Q: The target is urease subunit gamma from Corynebacterium glutamicum: MHITPREQEKLMIVVAADLARRRKDRGLKLNHPEAVALITYELIEGARDGRTVADLMSWGSTILTRDDVLEGIPEMIPDIQVEATFDDGTKLVTVHNPIR

The starting nanobody is: EVQLVESGGGLVQPGGSLRLSCAASGRTDGINVMAWYRQAPGKGRELVAGINSDDFKIYADSVKGRFTISRDNAKNTLYLQMNSLRPEDTAVYYCVALEPDPSPGVVSISNWNIYWGQGTLVTVSS

Backbone model:
Amino acid sequence: MHITPREQEKLMIVVAADLARRRKDRGLKLNHPEAVALITYELIEGARDGRTVADLMSWGSTILTRDDVLEGIPEMIPDIQVEATFDDGTKLVTVHNPIR
Amino acid sequence: EVQLVESGGGLVQPGGSLRLSCAASGRTDGINVMAWYRQAPGKGRELVAGINSDDFKIYADSVKGRFTISRDNAKNTLYLQMNSLRPEDTAVYYCVALEPDPSPGVVSISNWNIYWGQGTLVTVSS
Repeated sequence: MHITPREQEKLMIVVAADLARRRKDRGLKLNHPEAVALITYELIEGARDGRTVADLMSWGSTILTRDDVLEGIPEMIPDIQVEATFDDGTKLVTVHNPIR
Repeated sequence: EVQLVESGGGLVQPGGSLRLSCAASGRTDGINVMAWYRQAPGKGRELVAGINSDDFKIYADSVKGRFTISRDNAKNTLYLQMNSLRPEDTAVYYCVALEPDPSPGVVSISNWNIYWGQGTLVTVSS
């Protein structure tokens, strides 16, 4: 069965982000892939919700804080890039220093 | 590289039970999440249940209380126990494994690997 790379990314992010959110909601700290998955998911959903690239680039650094992740994780994620679908097309969102 | 082989699908009456298995082989050390997805005829794939390396589990609302995801690390096998089956559970069920890219620098999920099994058909019908 053929699914496109973009479709695979969307399927992958749903499970990874849901598991990460469940961990965060229990007060547990996230590891590297969990943090990446959760931030990426929120940016993709924000684009679908009609937020602008500029808004998401600013907001993206507020999704997780240093207290939400294991020690060292913020430094391992200097930038996150997400290709997201907006009302007027697919655009690249880059969030610098997403965990502060 | 990771290979996934599902088994346990079949025809079952409403209210019945099935247990799906997914045997994983190859280099599995980098897998952080395994999951079951399903695809009904004419529909897209949807998440059924997921499990991470810390045994945290999630379920789609439509299967909560009826399905249980579990794994046996010694056998490198993922399971889905499906109870109280309904006709709307009819679908091809796929095993999935996710392998993140831990590389430093600019991070993107486009560099993650996703591995799919071939699928196993579950038909719930009188």

A: All structures and effects described here are computed predictions, with no binding measurements behind them.

Q: Numbering each chain sequentially, what does tryptophan in place of Phe56 do in the binder's CDR2?

A: Predicted binding is greatly reduced. Phe56 lies against the target's Arg22, Arg23, Arg26 and Leu28, where a larger ring may not fit, though the mutant cannot be placed reliably enough to tell.

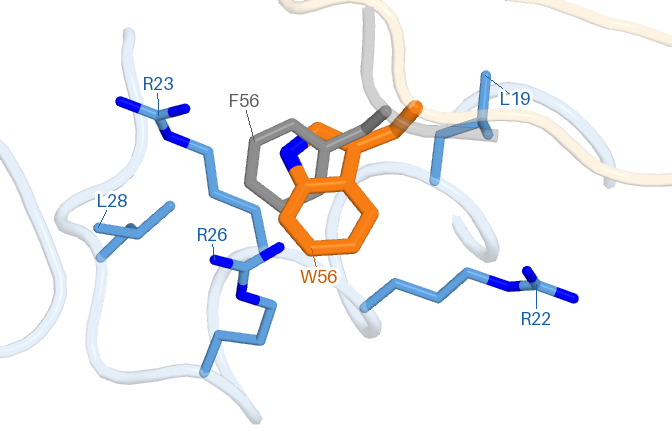
Tryptophan (orange) in place of Phe56 (gray), with target residues in blue, including Arg22, Arg23 and Arg26. Each close-up shows one of several predicted models, with close polar atoms joined by dashes; the text counts only contacts that most of the models share.

Q: And tyrosine in place of Ser110, in CDR3?

A: Computed binding goes down sharply. Ser110 only grazes the target's Glu9, and the mutant has no dependable modelled complex, so the contacts offer no explanation.

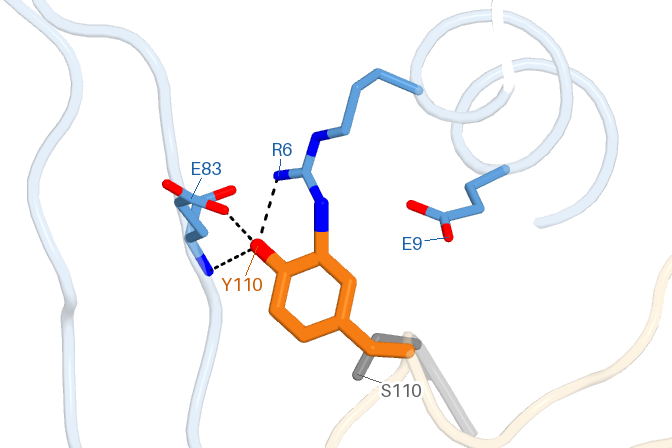
Tyrosine in place of Ser110, with target Arg6, Glu9 and Glu83.

Q: What about asparagine in place of Ser110?

A: This mutant is expected to be a weaker binder. Asparagine hydrogen-bonds to the target's backbone from Met1 to Thr4, but binder Val106 loses target Asp79 and Gln81. Gripping a possibly flexible chain end may be a poor trade.

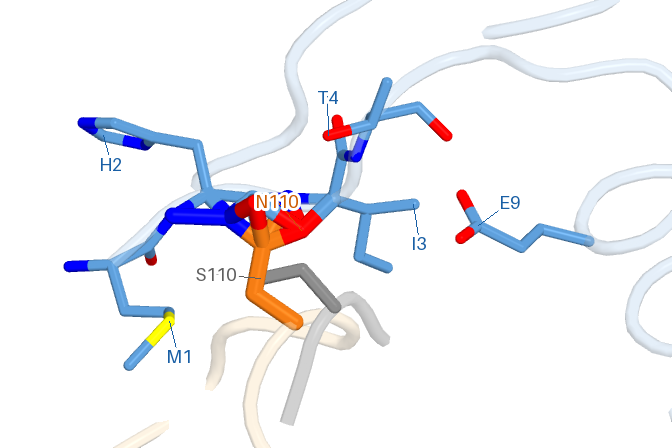
Asparagine in place of Ser110, with target Met1 to Thr4 and Glu9.

Q: How does tyrosine in place of Leu98, in CDR3, fare?

A: Predicted binding is probably reduced. Leucine rests on the target's Met12, and tyrosine also reaches Val15. This nonpolar helix surface may not suit a bulky ring with a hydroxyl.

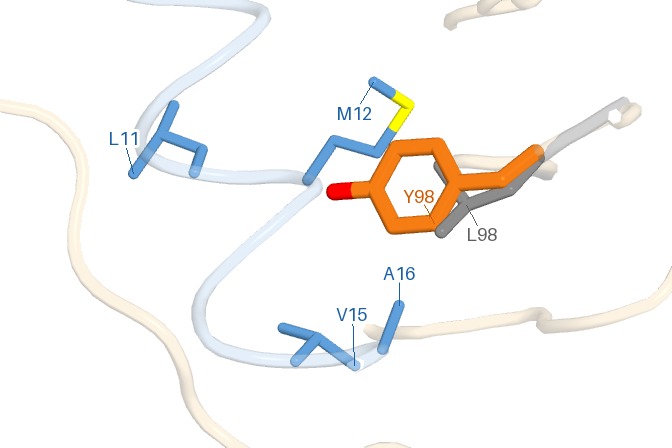
Tyrosine in place of Leu98, with target Met12 and Val15.

Q: And glutamine in place of Val106, in CDR3?

A: It is predicted to impair binding. Glutamine keeps valine's contacts with the target's Asp79 and Gln81 and adds a hydrogen bond to Gln81. However, binder Val107 loses target Ile77, so the new bond may come at the expense of neighboring packing.

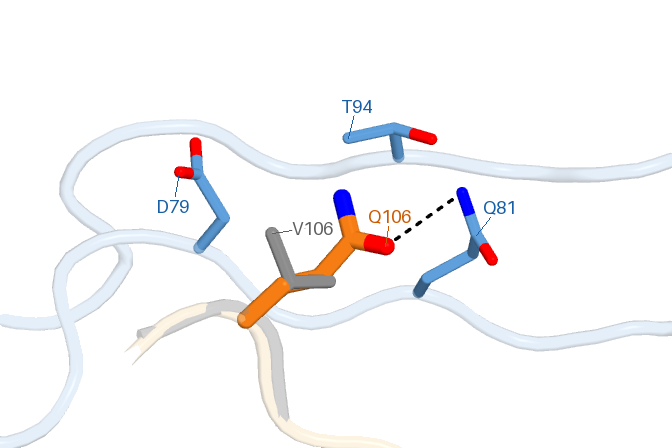
Glutamine in place of Val106, with target Asp79 and Gln81.

Q: What does methionine in place of Val107 do?

A: Computed binding goes down steeply. This CDR3 valine pairs its backbone with the target strand at Asp79 and Gln81 while touching Val36 and Ile77. The mutant's placement is uncertain, but valine's compact, strand-favoring shape plausibly supports that pairing.

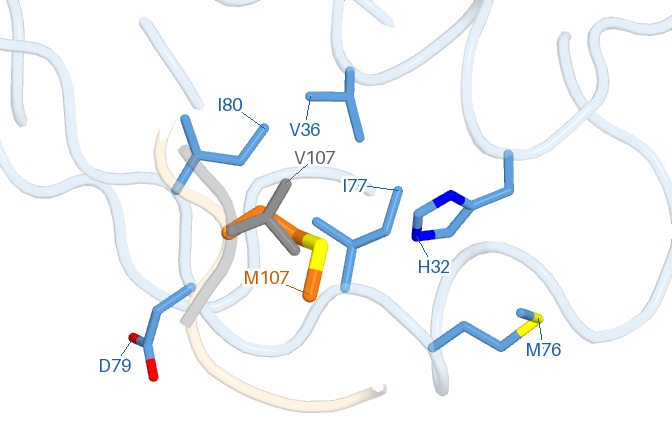
Methionine in place of Val107, with target Val36, Ile77 and Asp79.

Q: What about histidine in place of Asp54 in CDR2, with threonine in place of both Gly105 and Val106 in CDR3?

A: Predicted binding is greatly reduced, and no trustworthy complex emerges. Asp54 forms a salt bridge with the target's Arg23, while Gly105 and Val106 lie by the strand at Asp79. Losing the bridge could matter, but the three effects cannot be separated.

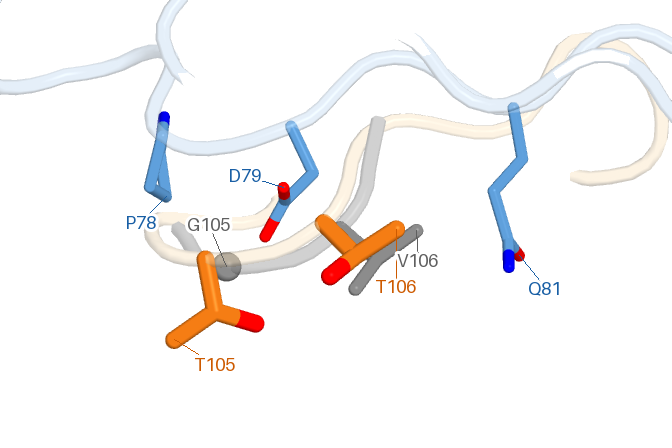
Threonine in place of Gly105 and Val106, with target Pro78, Asp79 and Gln81.

Q: And aspartate in place of Phe56, with threonine in place of both Lys57 and Val106?

A: Predicted binding is improved, and this mutant replaces the starting design as the reference. In CDR2, Asp56 exchanges aromatic packing for salt bridges with the target's Arg23 and Arg26, while Thr57 gives up a backbone hydrogen bond to Arg22. Thr106 keeps valine's strand contacts. Matching the arginines' charge is a plausible cause, though no mutation is isolated.

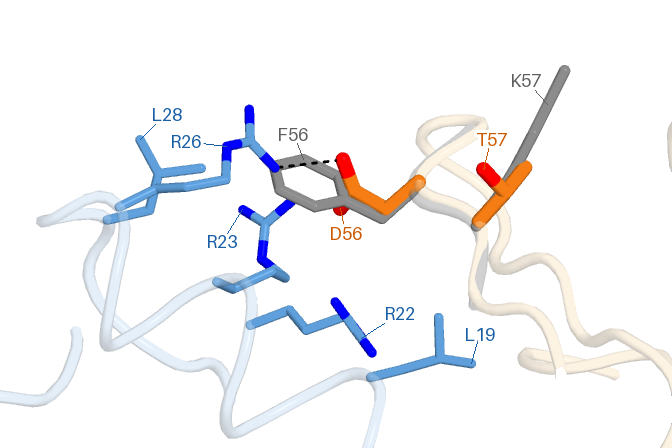
Aspartate in place of Phe56 and threonine in place of Lys57, with target Arg22, Arg23 and Arg26.

Q: Within CDR2, what about serine in place of Ile51, tyrosine in place of Asn52 and proline in place of Asp56?

A: Together they are predicted to impair binding. Position 51 stays peripheral, and Tyr52 gains a hydrogen bond to the target's Ala16 backbone. Pro56 touches target Leu19 but loses the salt bridges to Arg23 and Arg26. Binder Asp55 picks up those arginines, perhaps without fully compensating.

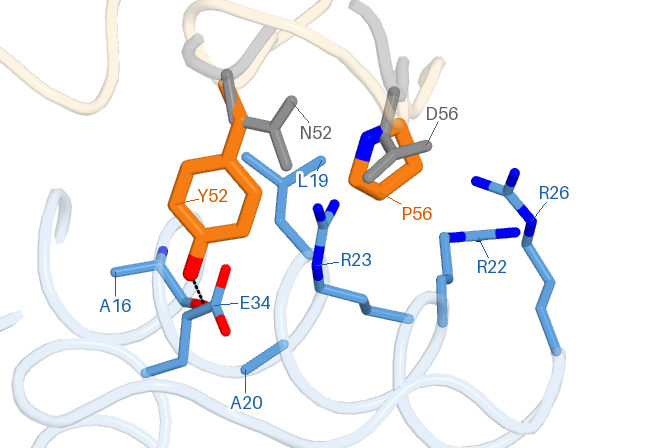
Proline in place of Asp56 and tyrosine in place of Asn52, with target Ala16, Leu19, Arg23 and Arg26.

Q: How does valine in place of Ile114, in CDR3, fare?

A: Computed binding goes up slightly, making this the reference. Valine keeps the target's Met12 and, in this mutant, lets go of Gln8. The contacts do not explain the gain.

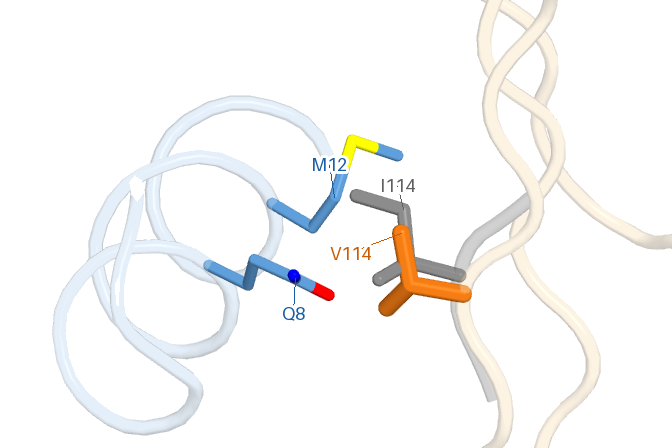
Valine in place of Ile114, with target Gln8 and Met12.

Q: And phenylalanine in place of Val114?

A: Predicted binding is essentially unchanged, so valine stays. The ring keeps the target's Met12 and reaches Glu9, but binder Ile109 loses that glutamate, which may make it an even exchange.

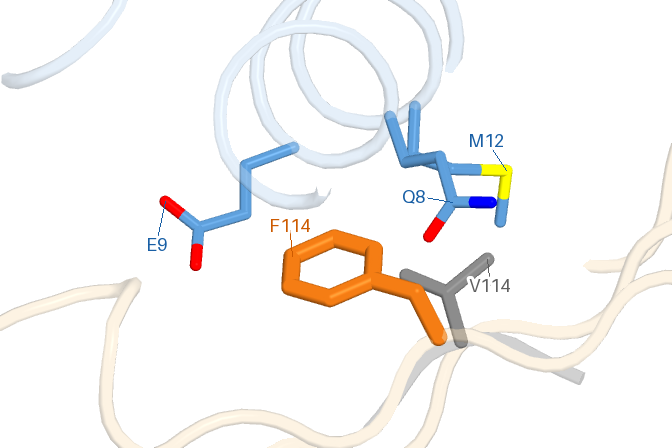
Phenylalanine in place of Val114, with target Gln8, Glu9 and Met12.

Q: What does proline in place of Gly105, in CDR3, do?

A: The mutant is expected to be a much weaker binder. Glycine skims the target from Met76 to Asp79, whereas proline sits against Pro78 and forms a backbone hydrogen bond with Asp79. Despite those additions, the loop may need a backbone shape that glycine allows.

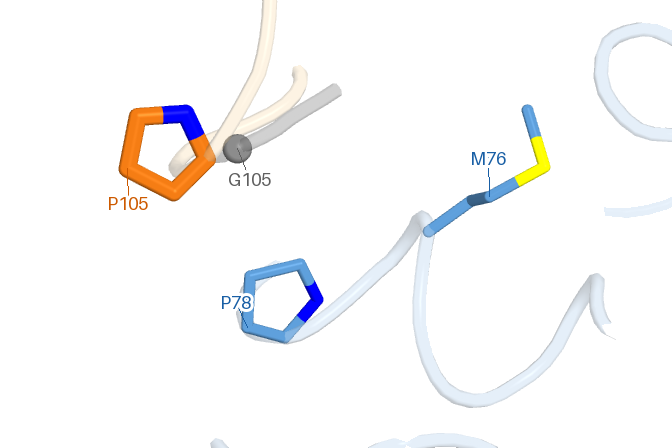
Proline in place of Gly105, with target Met76 and Pro78.

Q: And serine in place of Ile109, in CDR3?

A: Predicted binding is greatly reduced. Isoleucine nestles against the target's helical residues Glu9, Ile13 and Thr40. Serine gains a backbone hydrogen bond with Gln81 but loses that packing, probably because it is too small.

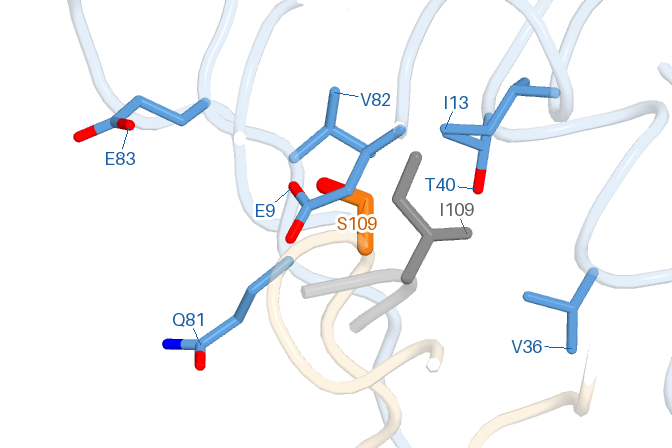
Serine in place of Ile109, with target Glu9, Ile13, Thr40 and Gln81.

Q: What about methionine in place of Val107, arginine in place of Ile109 and leucine in place of Trp112, all in CDR3?

A: Computed binding goes down sharply, and the binder shifts on the target. Met107 loses the strand pairing, and Arg109 forms a salt bridge with target Glu83 but approaches the like-charged Arg6. Leu112 keeps tryptophan's contacts with target Val36 and Ala37 but loses Pro33. Methionine at 107 is already unfavorable alone in the starting design, and the others' contributions are unclear.

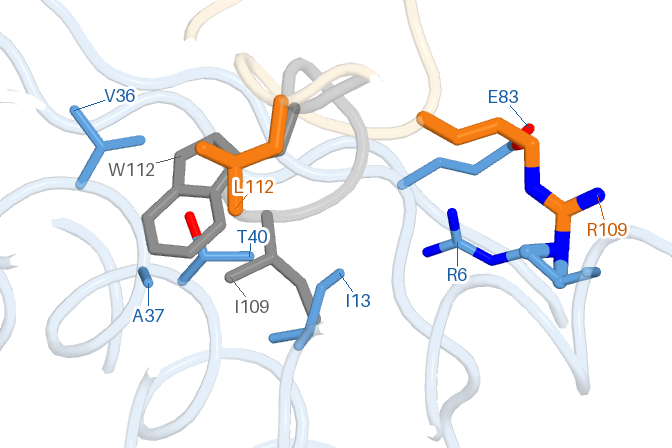
Arginine in place of Ile109 and leucine in place of Trp112, with the old binder overlaid on the new pose, near target Arg6, Val36 and Glu83.

Q: How does valine in place of Ile51, in CDR2, fare?

A: Predicted binding is about the same, and the reference stands. Both side chains only brush the target's Leu19, so little seems to depend on the missing methyl group.

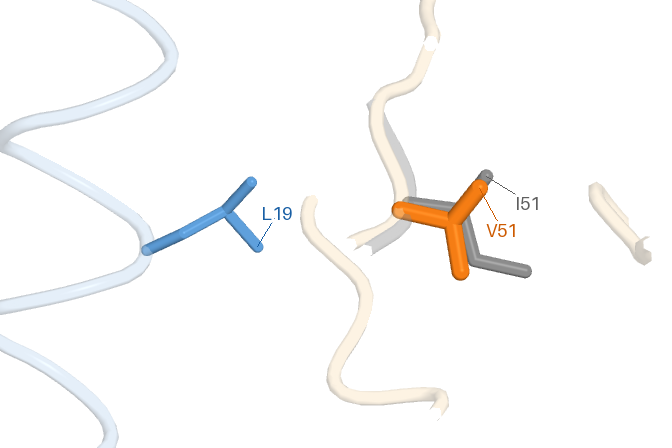
Valine in place of Ile51, with target Leu19.

Q: And threonine in place of Ile109?

A: This mutant is expected to be a stronger binder and becomes the reference. Threonine keeps the packing against the target's Ile13 and Thr40 and now hydrogen-bonds to Glu9. Serine also has a hydroxyl, so threonine's methyl branch probably makes the difference between them.

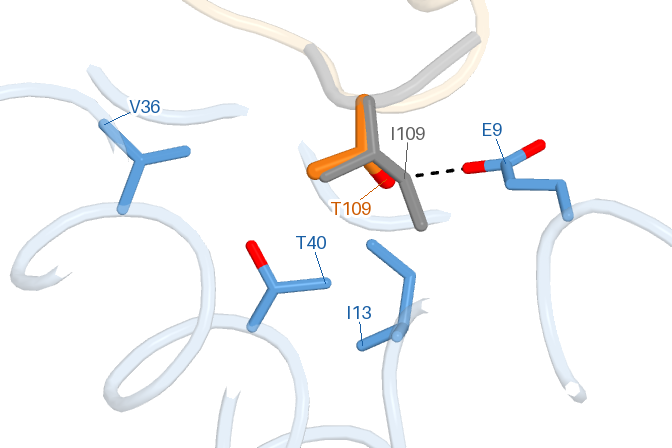
Threonine in place of Ile109, with target Glu9, Ile13 and Thr40.

Q: What does serine in place of Val33, in CDR1, do?

A: It is predicted to impair binding. Valine covers the target's Met12, Val15, Ala16 and Leu19, a nonpolar helix face that the small, polar serine hardly reaches. Lost hydrophobic packing is the likely cost.

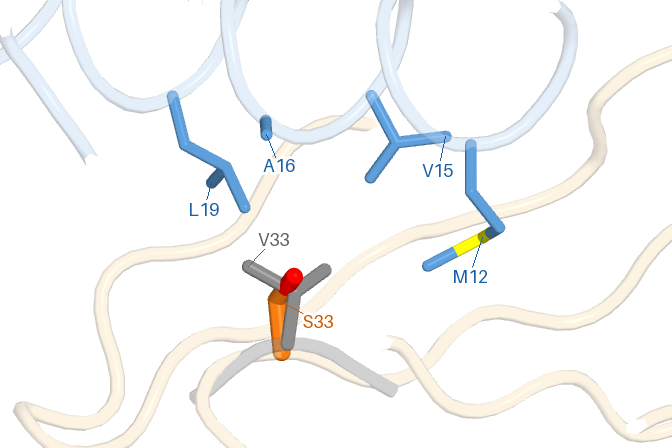
Serine in place of Val33, with target Met12, Val15, Ala16 and Leu19.

Q: And arginine in place of Ser110?

A: Predicted binding is roughly unchanged, so serine stays. Arginine keeps the backbone hydrogen bond to the target's Glu9 and adds a salt bridge with Glu83, perhaps offset by lost packing at binder Val33 and Asp56. Size alone therefore seems not to explain tyrosine's result here.

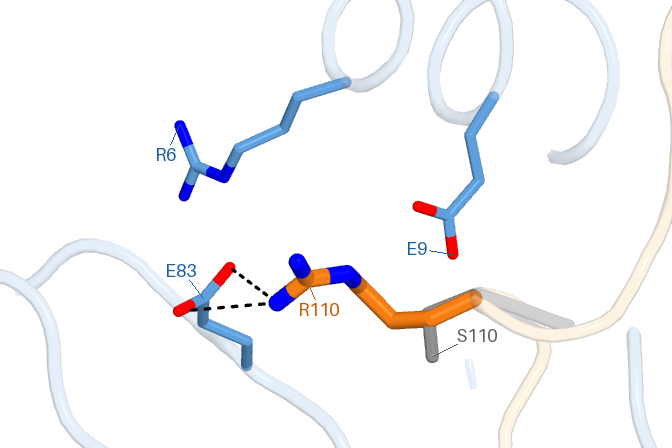
Arginine in place of Ser110, with target Arg6, Glu9 and Glu83.

Q: Which design comes out best overall?

A: The reference carrying Asp56, Thr57, Thr106, Thr109 and Val114 is expected to be a much stronger binder than the start. Its sequence is: EVQLVESGGGLVQPGGSLRLSCAASGRTDGINVMAWYRQAPGKGRELVAGINSDDDTIYADSVKGRFTISRDNAKNTLYLQMNSLRPEDTAVYYCVALEPDPSPGTVSTSNWNVYWGQGTLVTVSS

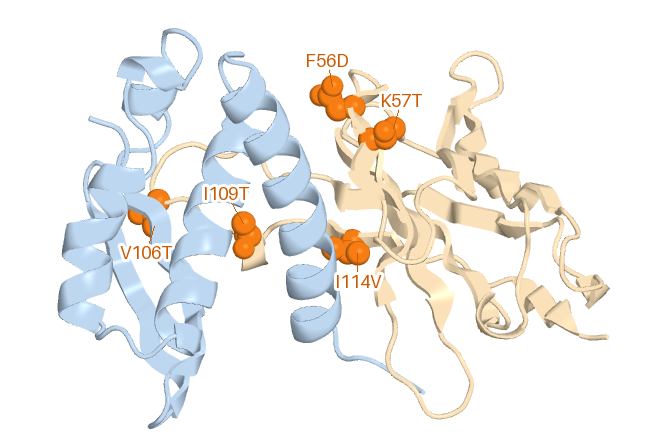
The final complex, with the target pale blue, the binder pale orange and the mutated side chains as orange spheres.

Q: What does this target want from a binder?

A: The predictions favor nonpolar cover for the target helix from Leu11 to Leu19, supplied by binder Val33, Ile58, Leu98 and Val114, with framework Tyr37, Leu47 and Trp116. They also favor acidic binder residues at 54 and 56, facing target Arg23 and Arg26, although that evidence comes from combined mutations.

In CDR3, they favor glycine at 105, valine at 107 pairing with the target strand, and threonine at 109, which both packs and hydrogen-bonds. Binder Trp112 covers the nonpolar patch around target Val36.

They argue against serine at 33 or 109, tryptophan at 56, proline at 105, longer side chains at 106 or 107, and tyrosine or asparagine at 110. An added hydrogen bond is not enough by itself, and seems most useful when the surrounding packing survives.